# Fitting a nanobody to a mixed surface on Tigger transposable element-derived protein 7

A surface that mixes hydrocarbon with charge makes conflicting demands on a binder. Nonpolar side chains favor being covered, while charged groups resist losing their water unless they gain a partner. The largely helical site on Tigger transposable element-derived protein 7, from Pleocyemata, posed this problem to a nanobody. All structures and binding effects described here were computed, and none was tested by experiment.

Target: MKLRYLSLEDKLKVLERVDSGATMQMVCIEFGVKPSTFYDIKKNRDKIRQQHLLDNGNSKVRKNFKILQSL

Starting nanobody: QVQLVESGGGLVQAGGSLRLSCAASGRTFSDFDFAWFRQAPGKEREFVAAVDTDGGTNYADSVKGRFTISRDNAKNTVFLQMNSLKPEDTAVYYCAAIEFGPDGDSFSFLDYWGQGTQVTVSS

The two are predicted to dock like this:
């Protein structure tokens, strides 16, 4: 079966499950991801949450994110 | 190798209940985590519920409070109790067995699936 990239929404759900006490194994089963992907999501939680704010948020915040990505 | 056979599906009216069973054979049942997935026509297969070797559980948001997964290690069987069924629960339900490897990144749940059992909820 072919692995697929998680959406930003799915990554946020992963972080929500972790905050609620879900084990790595339960998250891997629910979202169909390898343990390495689970730990990458946890490692990058601040970036993931920041990207969510930019996607839902203020045009000013989106401008700053765009500038950072262009560097 | 593990073989999985689902049963207990059928036609039920909205608000009703069904209990699905997943009988496992082959390798030691107690070594596996188990999960239920479902697939409605024209949709991707989606996670429903999982139970680990210690009895810990996790549920999709759409079924929390209505569905209960359990395992009986003496009977080598996993169950899904489905209450307060809705037409949107209509799908083929699949049991999966999950084994994580010792290096932490190997797992095989994608290789151990049952044939599926149809659940149809009429409005």
């Amino acid at each position: 079966m072919k692995l697929r990239y998680l959406s930003l929404e799915d990554k946020l759900k992963v972080l929500e499950r972790v905050d609620s006490g879900a084990t790595m194994q339960m998250v891997c089963i629910e979202f169909g991801v390898k343990p390495s992907t689970f730990y990458d999501i946890k490692k990058n939680r601040d970036k993931i949450r920041q990207q969510h704010l930019l996607d839902n948020g203020n045009s000013k915040v989106r401008k700053n994110f765009k500038i950072l990505q262009s560097l | 190798q593990v073989q999985l056979v689902e049963s207990g599906g059928g036609l039920v009216q909205a608000g009703g209940s069904l209990r699905l069973s997943c009988a496992a054979s082959g390798r030691t049942f107690s070594d596996f985590d188990f999960a239920w997935f479902r697939q409605a026509p024209g949709k991707e297969r989606e996670f429903v519920a999982a139970v680990d070797t210690d009895g810990g559980t996790n549920y999709a948001d759409s079924v929390k409070g209505r569905f209960t997964i359990s395992r009986d290690n003496a009977k080598n069987t996993v169950f899904l109790q489905m209450n307060s069924l809705k037409p949107e629960d209509t799908a083929v339900y699949y049991c999966a067995a999950i084994e994580f490897g010792p290096d932490g990144d190997s797992f095989s749940f994608l290789d151990y699936w049952g044939q599926g059992t149809q659940v149809t909820v009429s409005s």

Residues are numbered sequentially along each chain, not by an antibody scheme. Initially, the nanobody's three binding loops (CDR1 to CDR3) and framework F47 gathered around target M26 and I29, with CDR3 extending to target P35. Framework E44 and D61 formed salt bridges with target R4 and R17, respectively. Each design was made by mutating the reference, the best nanobody up to that point.

## F107→H

Against the target, F107→H was predicted to bind about as well as the reference, and it was not retained. In CDR3, F107 had rested on target K34 and P35. The variant could not be positioned reliably, so the contacts of the more polar histidine remained unknown.

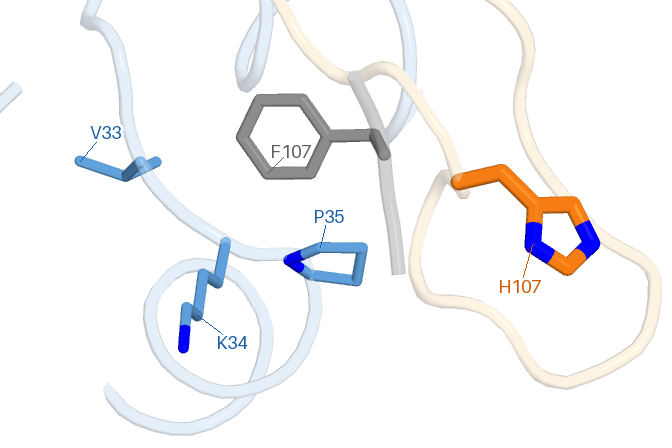
F107→H is overlaid on the earlier pose near target V33, K34 and P35, with the old side chain gray, the new one orange and target residues blue. Each close-up shows one of several predicted models, with close polar atoms joined by dashes; the discussion ignores those that don't recur across predictions.

## D54→G, G104→P, S108→P and L110→F

Once D54→G in CDR2 and G104→P, S108→P and L110→F in CDR3 were made, the predicted interaction was undermined. Of these residues, only L110 had made a firm contact, with target M1. No dependable pose emerged. The prolines may have restricted CDR3, but their effect was not isolated.

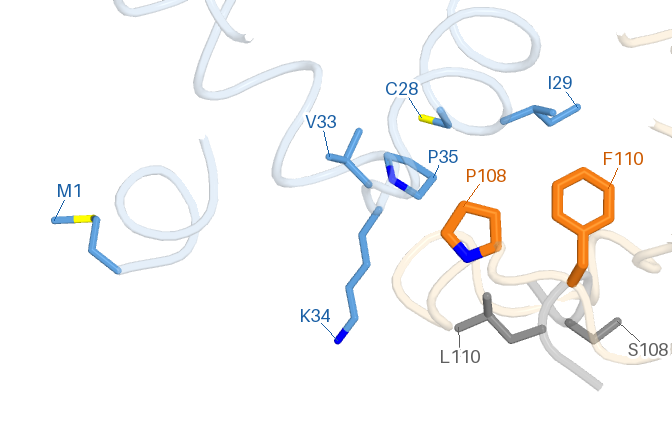
L110→F and S108→P are shown with target M1, I29, K34 and P35.

## A50→M, T57→V, G104→D and D105→Y

The variant with A50→M and T57→V in CDR2 and G104→D and D105→Y in CDR3 showed poorer predicted binding. A50 had lain against target M26, while D105 had hydrogen-bonded to target S36. Larger side chains might have crowded either spot, although the uncertain pose left this unresolved.

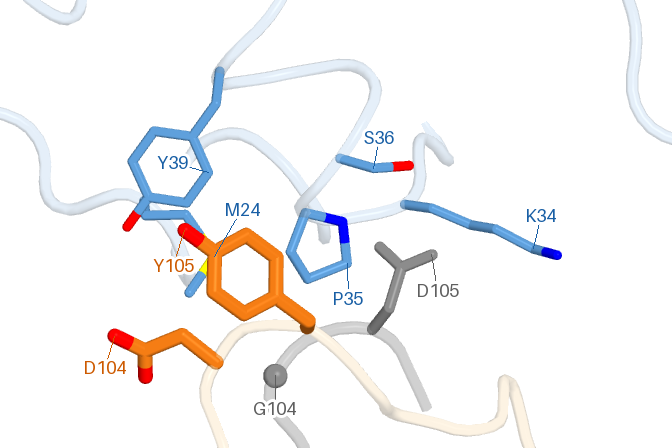
D105→Y and G104→D are overlaid on the earlier pose near target K34, P35 and S36.

## D105→E and F107→L

With D105→E and F107→L introduced in CDR3, predicted affinity held steady, and the reference stayed in place. Glutamate preserved the hydrogen bonds to the side chain and backbone of target S36. Leucine only grazed target K34 and left P35, suggesting that the original ring's packing was dispensable.

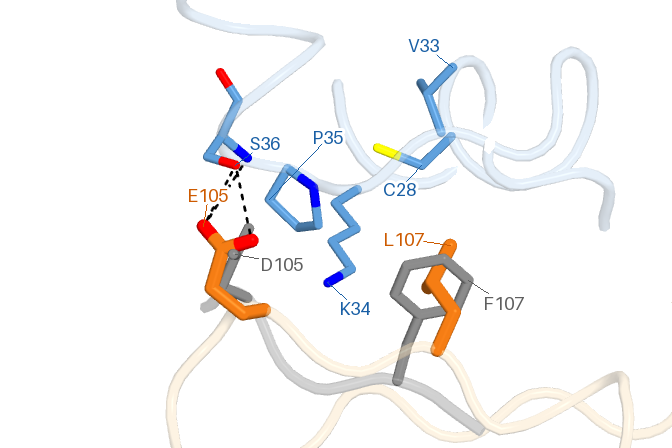
D105→E and F107→L are shown with target K34, P35 and S36.

## D33→L, D52→L, F100→I and D105→I

In modeled binding, the variant combining D33→L, D52→L, F100→I and D105→I was impaired, and its placement was unreliable. D33 in CDR1 had touched target I29, and D52 in CDR2 target M26. In CDR3, F100 had covered target Q25, C28, I29 and P35, while isoleucine could not supply D105's side-chain hydrogen bonding. Simply replacing these residues with branched hydrocarbons did not help.

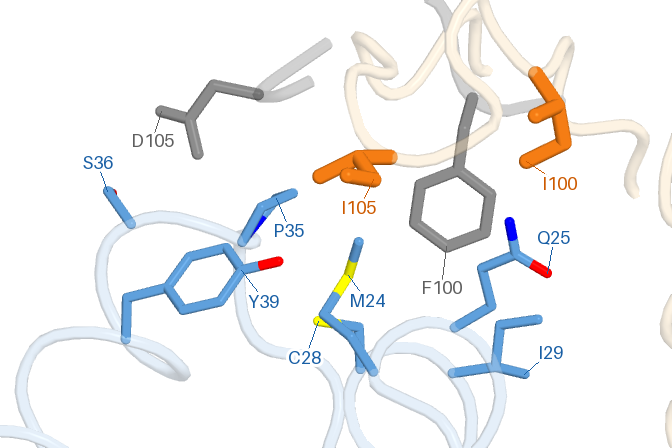
F100→I and D105→I are shown with target Q25, C28, I29, P35 and S36.

## S106→G and L110→Y

The CDR3 pair S106→G and L110→Y was a predicted regression from the reference. S106 had no lasting contact, whereas L110 had met target M1. Added backbone flexibility or the bulkier ring could have been responsible, but there was no trustworthy pose to distinguish them.

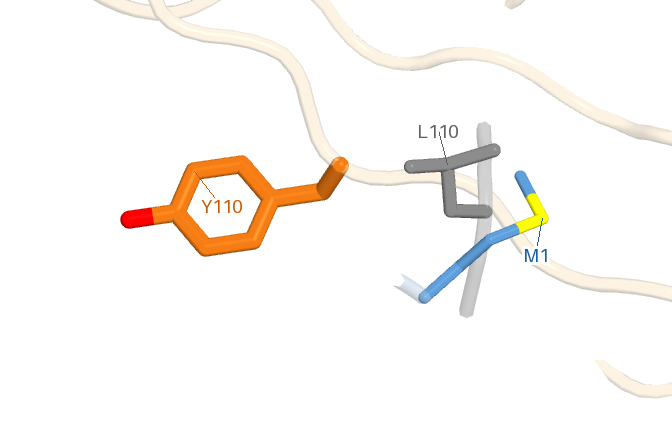
L110→Y is overlaid on the earlier pose beside target M1.

## A35→V and G56→W

Once A35→V in CDR1 and G56→W in CDR2 were made, the computed interaction weakened. The original residues had only brushed target I29 and M26, respectively. Both mutations added bulk where room may have been limited, and the variant found no settled placement.

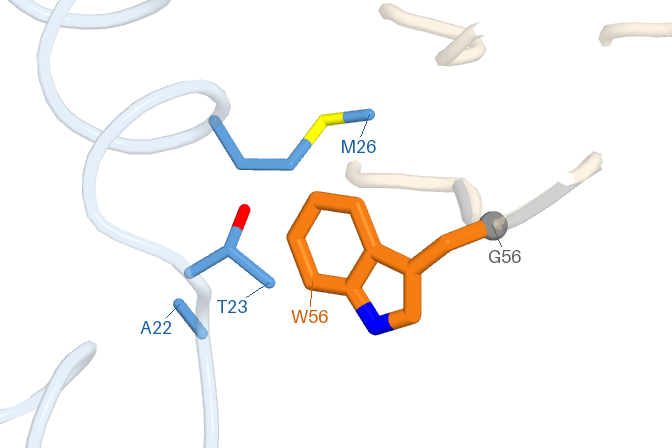
G56→W is overlaid on the earlier pose near target A22, T23 and M26.

## V51→F

The V51→F variant showed poorer predicted binding, with no credible pose. V51 in CDR2 had scarcely reached target M26. This position commonly faces into the nanobody's core, so a large ring may have disturbed the loop's support.

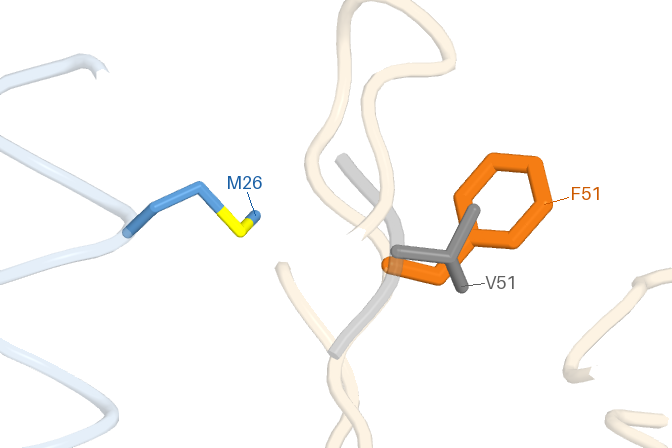
V51→F is shown near target M26.

## D33→Y

With D33→Y introduced in CDR1, predicted affinity rose sharply, and this design became the reference. Aspartate had placed a charge against nonpolar target I29. Tyrosine kept that contact and extended to target Q25, plausibly covering more surface at a lower cost in lost hydration.

Elsewhere, framework F37 and R45 reached target I29 and M1, respectively, and F109 in CDR3 gained target C28. The improvement came despite the loss of a hydrogen bond from D105 to target S36.

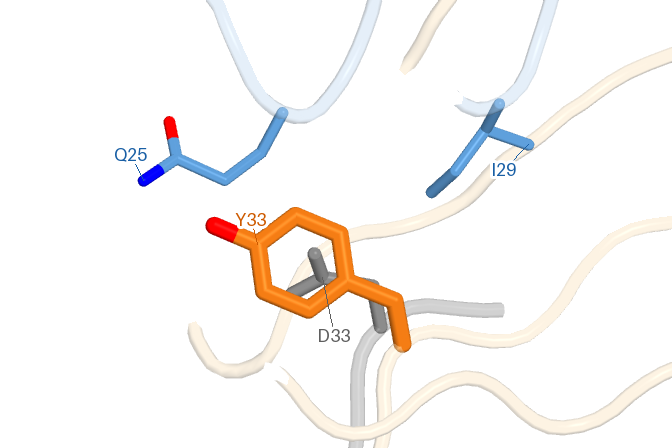
D33→Y is shown with target Q25 and I29.

## Y33→P, G56→S, T57→I and F109→L

In modeled binding, the variant with Y33→P, G56→S, T57→I and F109→L was severely impaired. The pose shifted, and proline made only glancing contact with target M26 and I29. L109 lost the phenylalanine's hold on target C28, I29, G32 and V33, while the CDR2 mutations offered little in return. Losing both rings probably outweighed the restored hydrogen bond between D105 and target S36.

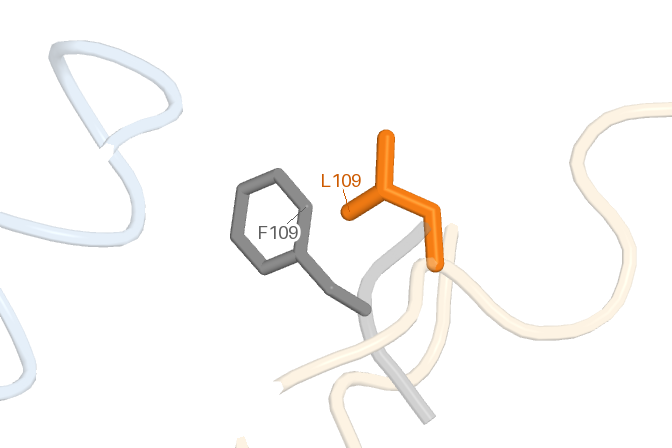
F109→L is shown with the old binder overlaid on the new pose and no target residue close enough to draw.

## D52→L, N58→H, I98→A and F109→Y

The combination of D52→L, N58→H, I98→A and F109→Y was a large predicted regression. In CDR2, L52 still met target M26, and H58 kept a hydrogen bond to target E30. In CDR3, however, A98 no longer reached target I29, and Y109 gave up target C28 and I29 to lie on M1 and G32. Framework F37 also left target I29, making reduced coverage of that residue a likely cause.

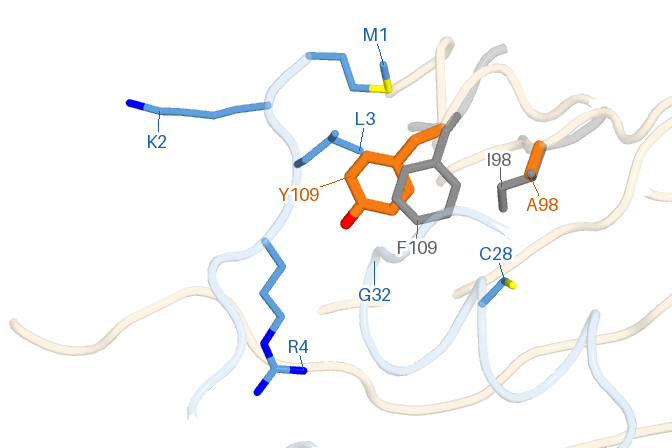
F109→Y and I98→A are shown with target M1, C28 and G32, with the old binder overlaid on the new pose.

## A35→L

Once A35→L was made, the predicted interaction was greatly undermined, and the complex could not be modeled with confidence. Alanine had sat just within reach of target I29. This single mutation suggested that the slight contact did not mark a cavity large enough for leucine.

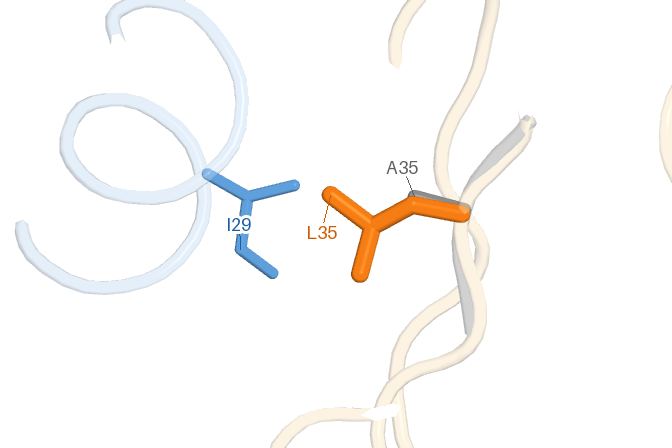
A35→L is overlaid on the earlier pose beside target I29.

## F107→H and F109→M

The variant with F107→H and F109→M in CDR3 showed better predicted binding and became the reference. F107 had by then lost steady contact, and histidine only skimmed target P35. In a shifted pose, M109 retained target C28 and I29 and exchanged G32 and V33 for M1 and P35, while Y33 gained target M26. Methionine's flexible chain may have fitted this uneven surface better, although neither mutation was tested alone on this reference.

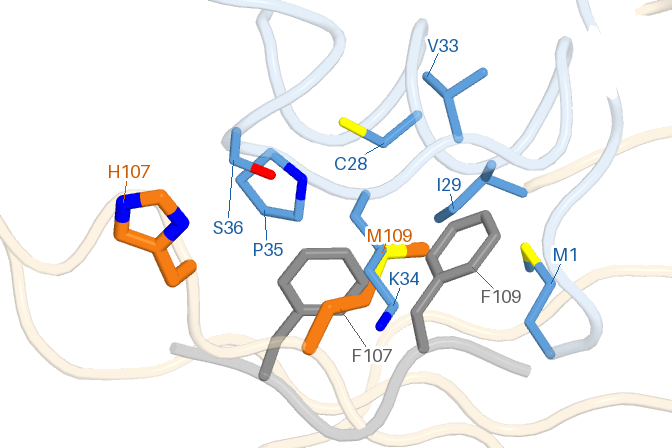
F109→M and F107→H are shown with target M1, C28, I29 and P35, with the old binder overlaid on the new pose.

## D54→S

With D54→S introduced, predicted affinity was essentially unchanged, and the mutation was not kept. Neither side chain at this CDR2 position engaged the target consistently, so removing the charge apparently mattered little.

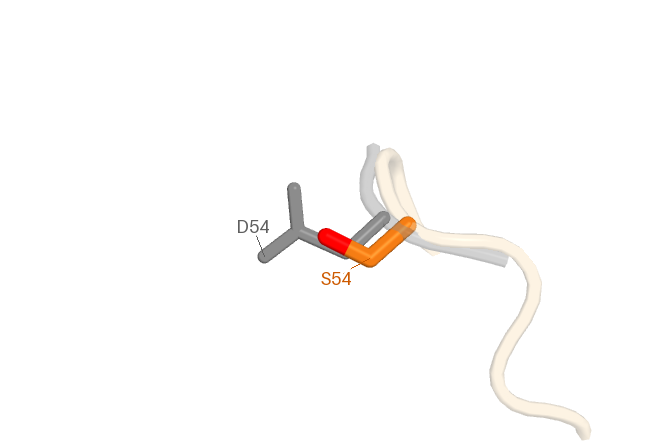
D54→S is shown with no target residue close enough to draw.

## F32→L, N58→K, Y59→A and S108→R

In modeled binding, the variant with F32→L, N58→K, Y59→A and S108→R was improved, and all four mutations were carried forward. Positions 32 in CDR1, 59 in CDR2 and 108 in CDR3 had no stable target contacts before or after. K58 lost asparagine's hydrogen bond to target E30 and approached the like charge of target R17. These contacts did not explain the gain.

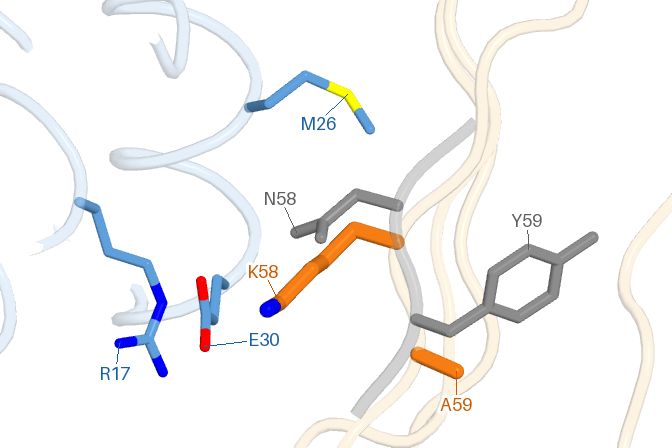
N58→K and Y59→A are shown with target R17, M26 and E30.

## A35→F

A35→F was a large predicted regression from the reference. The ring replaced a methyl group at the fringe of target I29, and no convincing pose resulted. Together with the valine and leucine variants, this pointed to a tight size limit at this CDR1 position.

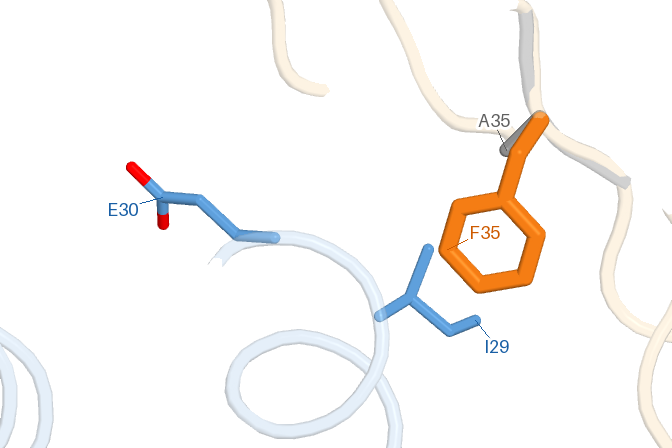
A35→F is overlaid on the earlier pose near target I29 and E30.

## K58→F and M109→V

Once K58→F and M109→V were made, the computed interaction weakened greatly. F58 removed the like-charge pairing and lay against target R17 and E30, though it could not hydrogen-bond to them as a polar side chain might. The shorter V109 kept target P35 but lost C28, and F100 lost contact with target M24. Either mutation could have driven the decline.

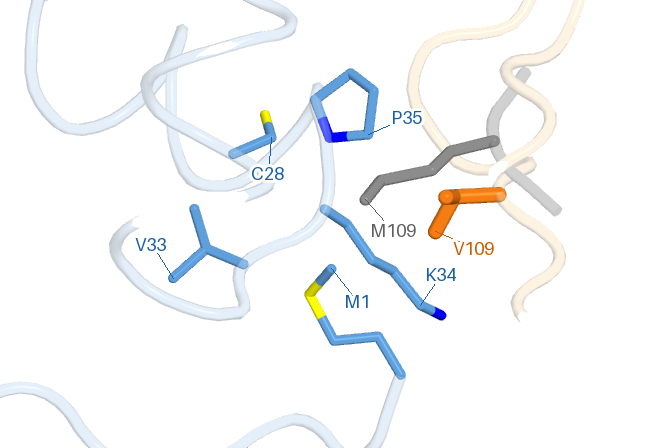
M109→V is shown with target M1, C28 and P35.

## Y33→Q, D52→M, M109→A and D111→F

The variant with Y33→Q, D52→M, M109→A and D111→F showed far poorer predicted binding, and its pose was unresolved. Y33 had covered target Q25, M26 and I29, D52 had touched M26, and M109 had spanned C28 and P35. D111 in CDR3 had hydrogen-bonded to the backbone of target M1, which a phenyl ring cannot do. Too many contacts were disturbed to assign a single cause.

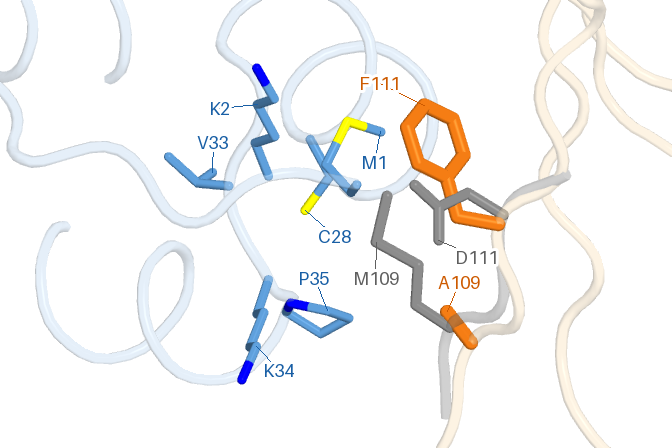
D111→F and M109→A are overlaid on the earlier pose near target M1, C28 and P35.

## V51→T and F100→Y

With V51→T and F100→Y introduced, predicted affinity fell steeply. Threonine, like valine, hardly touched target M26. Y100 gained a hydrogen bond to the backbone of target Q25 and contact with P35, but abandoned M24, C28 and I29. The new bond probably failed to repay the lost packing, although a polar residue at position 51 may also have unsettled CDR2.

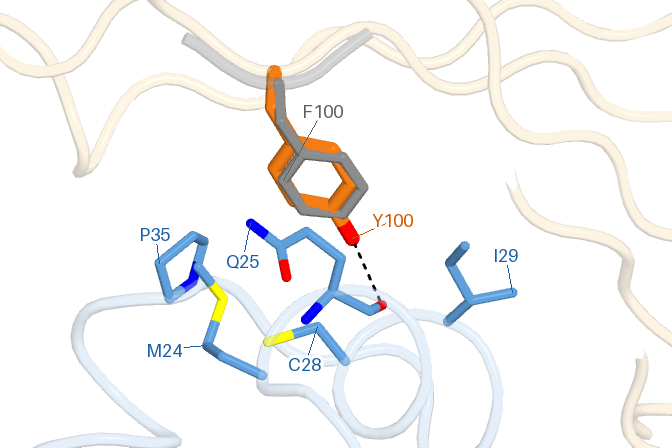
F100→Y is shown with target M24, Q25, C28, I29 and P35.

## What the target asks of a binder

The best design overall carried F32→L, D33→Y, N58→K, Y59→A, F107→H, S108→R and F109→M. It was predicted to bind far better than the starting nanobody, with a confidently modeled interface.

Final nanobody: QVQLVESGGGLVQAGGSLRLSCAASGRTFSDLYFAWFRQAPGKEREFVAAVDTDGGTKAADSVKGRFTISRDNAKNTVFLQMNSLKPEDTAVYYCAAIEFGPDGDSHRMLDYWGQGTQVTVSS

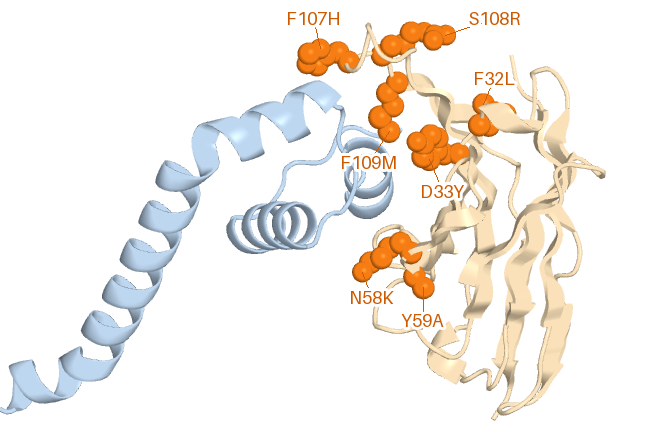
The final complex is shown with the target pale blue, the binder pale orange and side chains that differ from the start as orange spheres.

The predictions favored close coverage of the target's helical patch from M24 to I29. Tyrosine at binder position 33 had the clearest individual support. Nonpolar F47, I98 and F100 joined it around target I29, while A50 and D52 lay against target M26. At position 109, the long, flexible methionine reached both target C28 and P35.

At the margins, the favored design paired E44 with target R4, placed D111 and framework W113 against target M1, and rested H107 on target S36 and Y39. Position 58 remained ambiguous, since lysine accompanied a gain despite its proximity to target R17.

The predictions argued against enlarging A35 or placing a ring at position 51. Less directly, because the mutations came in groups, they discouraged replacing Y33 or F100 and shortening I98 or M109. Above all, they favored keeping target C28 and I29 covered, even over gaining a hydrogen bond.